The binder covered a surface of UPF0235 protein EA379_00945, from Planctomycetota, made of a loop rich in small residues and arginines, together with the neighbouring strands.

Target sequence: MTTIIEPQPDGAILLRVKAVPGARRDAIAGPLGDRLKVRVSAPPEGGRANAAICAMVAAALGVRQRDVEVVSGRSAPEKSLRVRGAPADAAARLGV

Starting binder, an 80-residue minibinder: MTDLEIAKKFRLLVEFNINGGFAGEKIEASESGYTKEDLRIIFPNKTDKEIDDILKGKVPFNSISLEELKKRVEELKKEQ

A model of the two together, with the target as the first chain:
């Protein structure tokens, strides 16, 4: 049973990610335990990595970046994102 | 991306994982977007076999000397 994507009462989803810095390019890298591994090129400090992660997820799910927000782990590699308006096939689009 | 930027990013990748408790995990350099040419810039004295092993995720992060990576970054700063 995957906990990577968790439905929320208001129709949003909670997406558990693991961010790995130092990548040459941003990429969604598939499942890593109970998290979606995401590779980030942006430095981990200053909010740039969080913005890049939200942009990546939004692009993959076909939602706007403002519909993806970091709701826990803003300063840690283990993060949870809240996604509004995610499609029914969100898991397939994220490779989970 | 300059040689210096490539080396700095790879050092960050290794440093993050060693310091984050993942020192025994395999390096996934190709999956992180690094090419064989990138690794040759970072590790000019490693053999092709050693480079290939890093690229293909066959060696752990703790097999890489962070001190040597830091030194390589400094060398590249001097070359600019």
């Amino acid at each position: 049973m995957t906990t990577i994507i968790e439905p929320q009462p208001d129709g949003a989803i909670l997406l558990r990610v693991k961010a790995v810095p130092g990548a040459r390019r941003d990429a969604i890298a598939g499942p890593l335990g109970d998290r979606l591994k995401v590779r980030v090129s942006a430095p981990p400090e200053g909010g740039r990595a969080n913005a890049a992660i939200c942009a990546m997820v939004a692009a993959a799910l076909g939602v706007r970046q403002r519909d993806v927000e970091v709701v826990s782990g803003r300063s840690a590699p283990e993060k949870s994102l809240r996604v509004r308006g995610a499609p029914a096939d969100a898991a397939a689009r994220l490779g989970v | 991306m300059t040689d210096l930027e490539i080396a700095k990013k790879f050092r960050l990748l290794v440093e993050f994982n060693i310091n984050g408790g993942f020192a025994g995990e395999k390096i996934e350099a190709s999956e992180s977007g690094y090419t064989k040419e990138d690794l040759r810039i970072i590790f000019p004295n490693k053999t092709d076999k050693e480079i290939d092993d890093i690229l293909k995720g066959k060696v752990p992060f703790n097999s890489i000397s962070l001190e040597e990576l830091k030194k390589r970054v400094e060398e590249l700063k001097k070359e600019q």

The binder's first helix lay along target V20, P21 and G22, while a binder loop and the second helix met target R39 and R24. All structures and binding changes described here were predicted by computation, not observed in experiments.

## Variant 1: K9N+L12E+E15Q

With K9N+L12E+E15Q in place, the binder was predicted to far outbind the starting design. In the first helix, K9 had hydrogen-bonded to target S41. The shorter N9 bonded to the backbone of both A23 and S41 and packed on G22, suggesting that a compact amide suited this loop. E12 packed on target P21 and G22 as leucine had, and position 15 made no steady contact either way. No edit could be credited alone, and all three were carried forward.

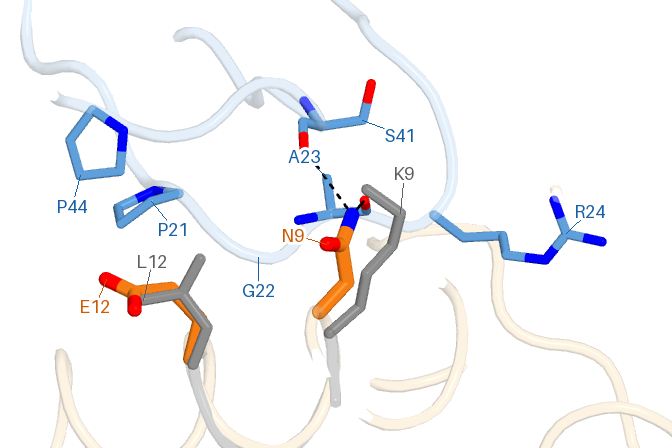
K9N and L12E are shown near target P21, G22, A23 and S41, with old side chains gray, new ones orange and target residues blue. Each close-up shows one of several predicted models, with close polar atoms joined by dashes; some don't hold up in repeat predictions, and the text doesn't count them.

## Variant 2: L13T+E28Y+E31Y

The modelled interaction between the target and the L13T+E28Y+E31Y variant suffered badly, and no reliable pose emerged. In the best design so far, L13 packed on target G22, loop residues E28 and E31 formed salt bridges with target R39, and E28 also reached K37. Neutral tyrosines probably could not replace that charge pairing.

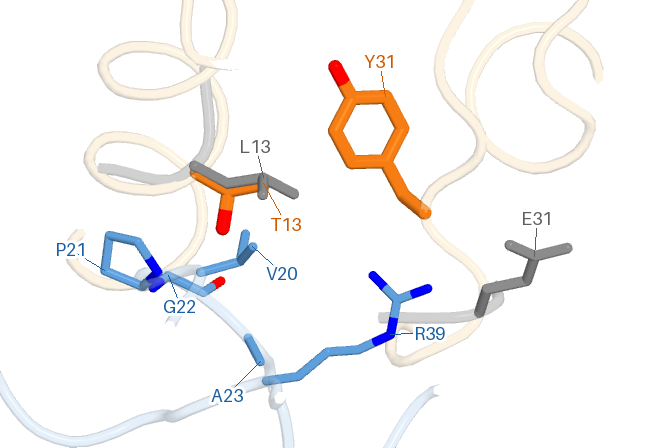
L13T and E31Y are laid onto the earlier pose, near target G22 and R39.

## Variant 3: F10V+L13A+F16M

Once F10V+L13A+F16M was engineered in, the target was predicted to find the binder a much looser partner. F10 had only grazed target G22 and V10 made no steady contact, while A13 still packed there. F16 had covered target V20, P21 and P77, whereas M16 met P21 and P44.

The binder shifted, and new contacts with target P21, R24 and R25 came at the expense of N9's hold on G22 and S41 and E28's salt bridge with R39. The smaller side chains may have seated the helix less well.

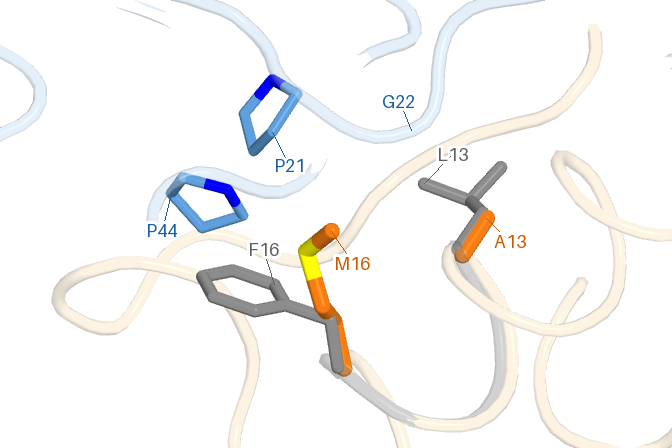
F16M and L13A are shown near target P21, G22 and P44, with the old binder laid onto the new pose.

## Variant 4: I6L+E31Y+G33I

After I6L+E31Y+G33I, predicted affinity was far lower, and the binder could not be placed with confidence. I6 had packed on target R24, and G33 had brushed R24 and R25. A branched isoleucine may have strained the binder loop, while Y31 again removed a charge facing target R39.

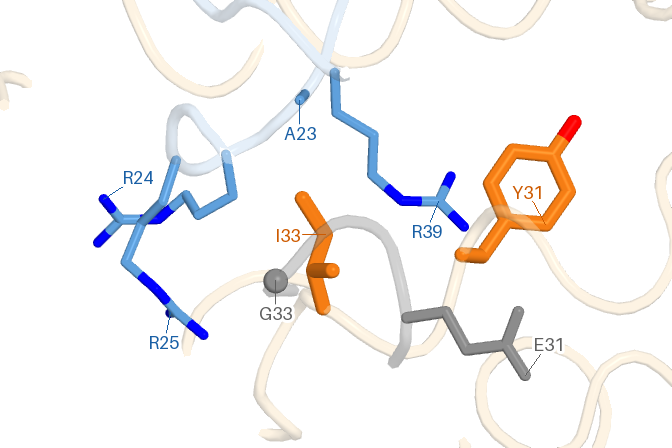
G33I and E31Y are laid onto the earlier pose, near target R24, R25 and R39.

## Variant 5: L13E+F16W

L13E+F16W was judged probably a much worse binder, with no dependable pose. Both original side chains had made nonpolar contacts along target V20 to G22. Glutamate is costly to bury without a partner, and tryptophan's double ring may have been too broad for the site of F16.

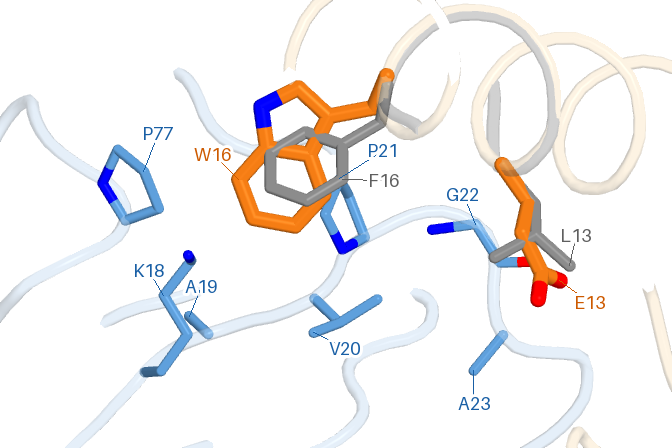
F16W and L13E are laid onto the earlier pose, near target V20, P21, G22 and P77.

## Variant 6: N9Q+F10N+F16R

With N9Q+F10N+F16R in place, predicted binding fell steeply and the pose became uncertain. Glutamine kept the amide of N9 but lengthened its reach, perhaps spoiling the bonds to the target backbone. F10 had hardly met the target, while R16 replaced the ring on target V20 and P21 with a flexible, charged chain.

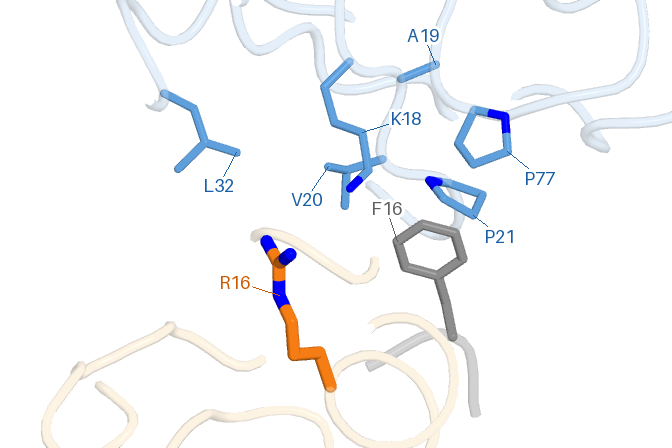
F16R is laid onto the earlier pose, near target K18, V20, P21 and P77.

## Variant 7: E12P+L13E+Y34H

Carrying E12P+L13E+Y34H, the binder was predicted to fall far short of the best design so far, and it found no settled position. Proline may have disrupted the helix where E12 and L13 touched target G22. Loop residue Y34 had hydrogen-bonded to the G22 backbone and packed on A23 and R24, a span histidine was perhaps too short to cover.

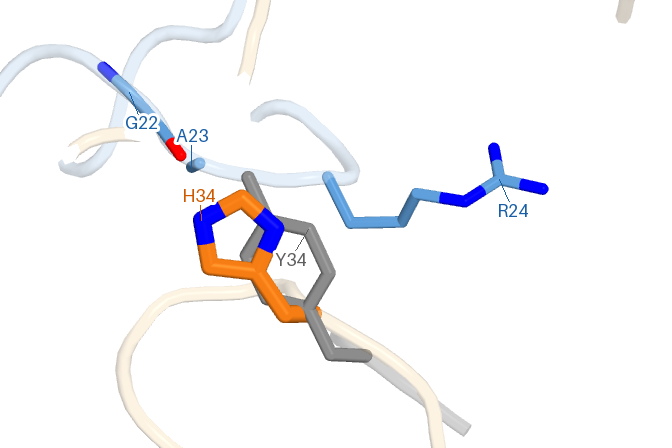
Y34H is laid onto the earlier pose, near target G22, A23 and R24.

## Variant 8: I6V+Y34W

The computed interaction with the I6V+Y34W variant suffered greatly, leaving no trustworthy pose. Both positions had packed on target R24. Valine offered less surface, and tryptophan lacked the hydroxyl that presumably bonded to target G22.

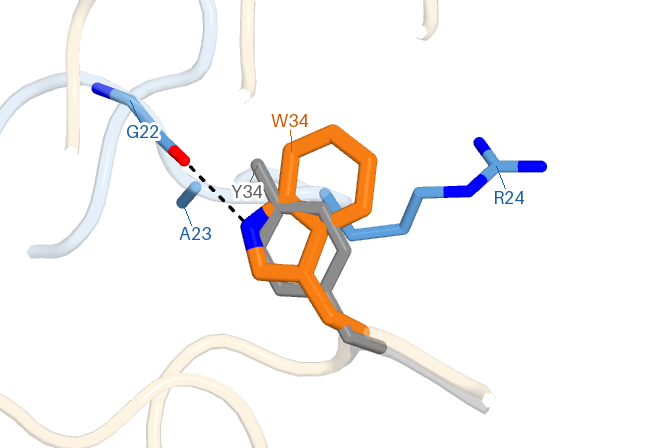
Y34W is shown near target G22, A23 and R24.

## Variant 9: N9H+F16H+S32K

With N9H+F16H+S32K engineered in, the binder was expected to be a far looser partner, and its placement was unresolved. The histidines replaced the backbone-bonding amide and the nonpolar ring. Loop residue S32 had bonded to target R39 and the R24 backbone, so lysine probably brought unwelcome bulk and positive charge among arginines.

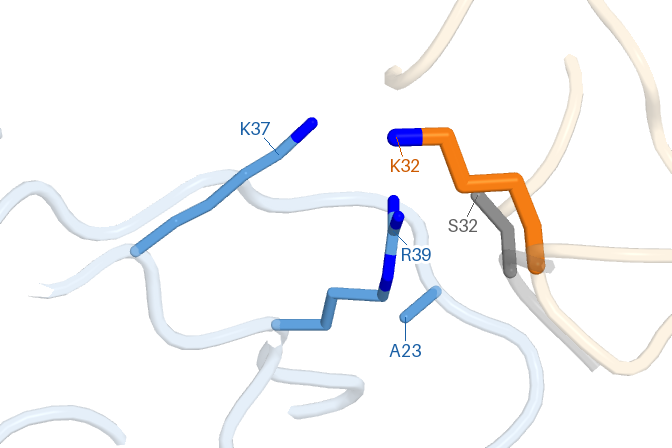
S32K is laid onto the earlier pose, near target A23, K37 and R39.

## Variant 10: M1Q+N9K+Y34F

After M1Q+N9K+Y34F, modelled affinity was much lower, with no convincing pose. M1 had packed on target R24, and N9K reversed an edit from variant 1. Phenylalanine kept the ring of Y34 without its hydroxyl, hinting that the bond to target G22 mattered, although the accompanying edits prevented a firm conclusion.

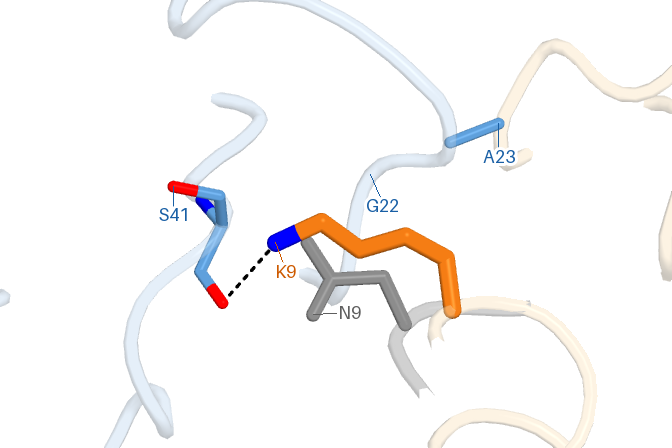
N9K is shown near target G22, A23 and S41.

## Variant 11: F16A+E31D

The prediction marked F16A+E31D as probably a far worse binder. A16 touched only target P21, giving up V20 and P77. The shorter D31 kept its backbone hydrogen bond to target R39, but its salt bridge moved to K37. As in variant 3, the binder shifted, N9 lost G22 and S41, and E28 lost R39. This parallel suggested that a ring at position 16 helped to position the whole binder.

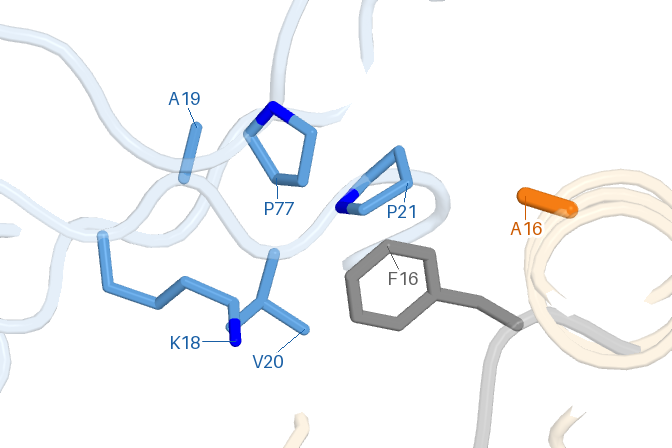
F16A is shown near target V20, P21 and P77.

## Variant 12: N9K+S32D

With N9K+S32D in place, computed binding fell sharply and no clear pose remained. Lysine again displaced the amide bonded to target A23 and S41. Aspartate might seem a natural partner for target R39, but it may have fitted poorly where the small serine sat against the target backbone.

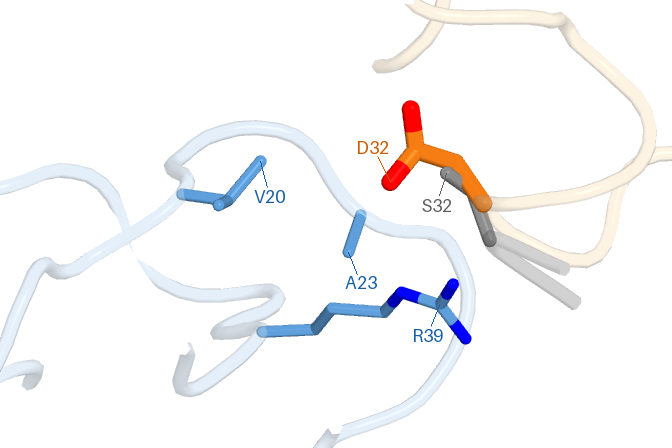
S32D is shown near target V20, A23 and R39.

## Variant 13: F10V+E12Q+D38I

Bearing F10V+E12Q+D38I, the binder was predicted to underperform the best design so far by a wide margin, without a credible pose. F10 was peripheral to the interface, and Q12 preserved the size of the glutamate on target P21 and G22. The likeliest cost lay in the second helix, where isoleucine could not keep D38's salt bridge with target R24.

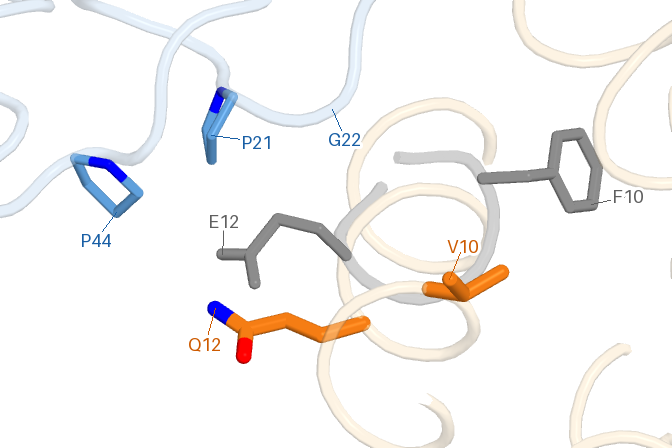
E12Q and F10V are laid onto the earlier pose, near target P21, G22 and P44.

## Variant 14: T47S+K56E+F61Y

The predicted interaction with the T47S+K56E+F61Y variant benefited. Positions 47 and 61 lay in loops and 56 in the third helix, and none touched the target steadily before or after. Binder F22 newly packed on target V20 and K37, but the contacts did not explain how the edits helped. This became the best design so far.

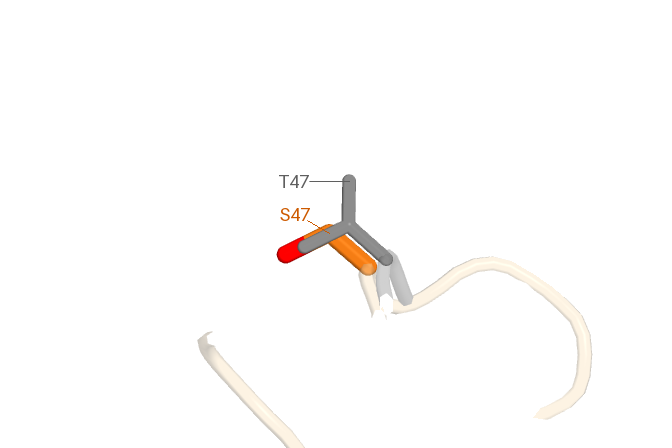
T47S is shown with no target residue close enough to draw.

## Variant 15: F10V+E28R+D38E

With F10V+E28R+D38E engineered in, the target was predicted to find the binder a much looser partner. V10 still grazed target G22, and E38 kept the packing and salt bridge with R24. R28, however, lost the salt bridges with target K37 and R39, making charge reversal the most plausible cause. Binder Y34 gained packing on G22, but E12 and L13 lost theirs, and I6 left R24.

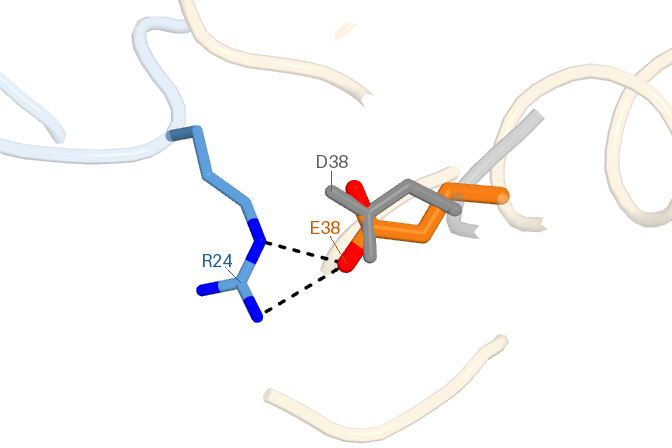
D38E is shown beside target R24.

## Variant 16: F16Y+G20E

After F16Y+G20E, predicted affinity was higher than for variant 14. Y16 kept a six-membered ring on target V20 and P21, though it no longer reached P77. Binder G20, in the first helix, had made no steady contact, whereas E20 formed a salt bridge with target K18. That pairing may have outweighed the lost packing of binder F22 on V20 and K37 and of S32 on A23. Both edits were kept.

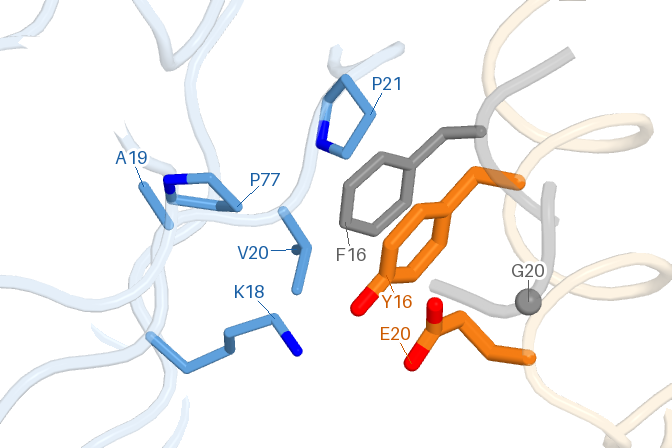
F16Y and G20E are shown near target K18, V20 and P21.

## What the predictions favored

Variant 16 was the best design overall. It combined the edits of variants 1, 14 and 16, had a confidently modelled interface and was predicted to bind far better than the start.

Final binder: MTDLEIAKNFRELVQYNINEGFAGEKIEASESGYTKEDLRIIFPNKSDKEIDDILEGKVPYNSISLEELKKRVEELKKEQ

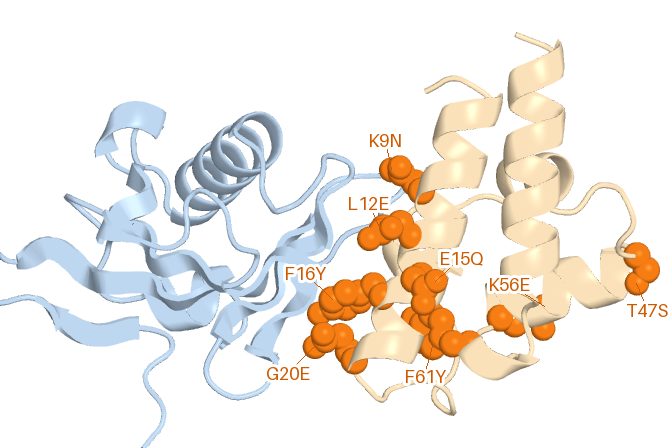
The final complex is shown with the target pale blue, the binder pale orange and side chains that differ from the start as orange spheres.

Because edits always came in groups, the preferences at each position remained inferences. Along the target loop, the predictions favored asparagine at binder position 9 for backbone hydrogen bonds, leucine at 13 against G22, phenylalanine or tyrosine at 16 over V20 and P21, and tyrosine at 34 to combine packing with a bond to G22.

Around these, they favored acidic binder residues facing the target's positive charges: E20 for K18, E28 and E31 near K37 and R39, and D38 for R24. Binder M1 and I6 also packed on R24, and the small S32 bonded to R39 and the loop backbone. The predictions argued against removing or reversing those negative charges, enlarging positions 32 or 33, putting proline in the first helix, or giving position 16 a small, charged or differently sized ring side chain.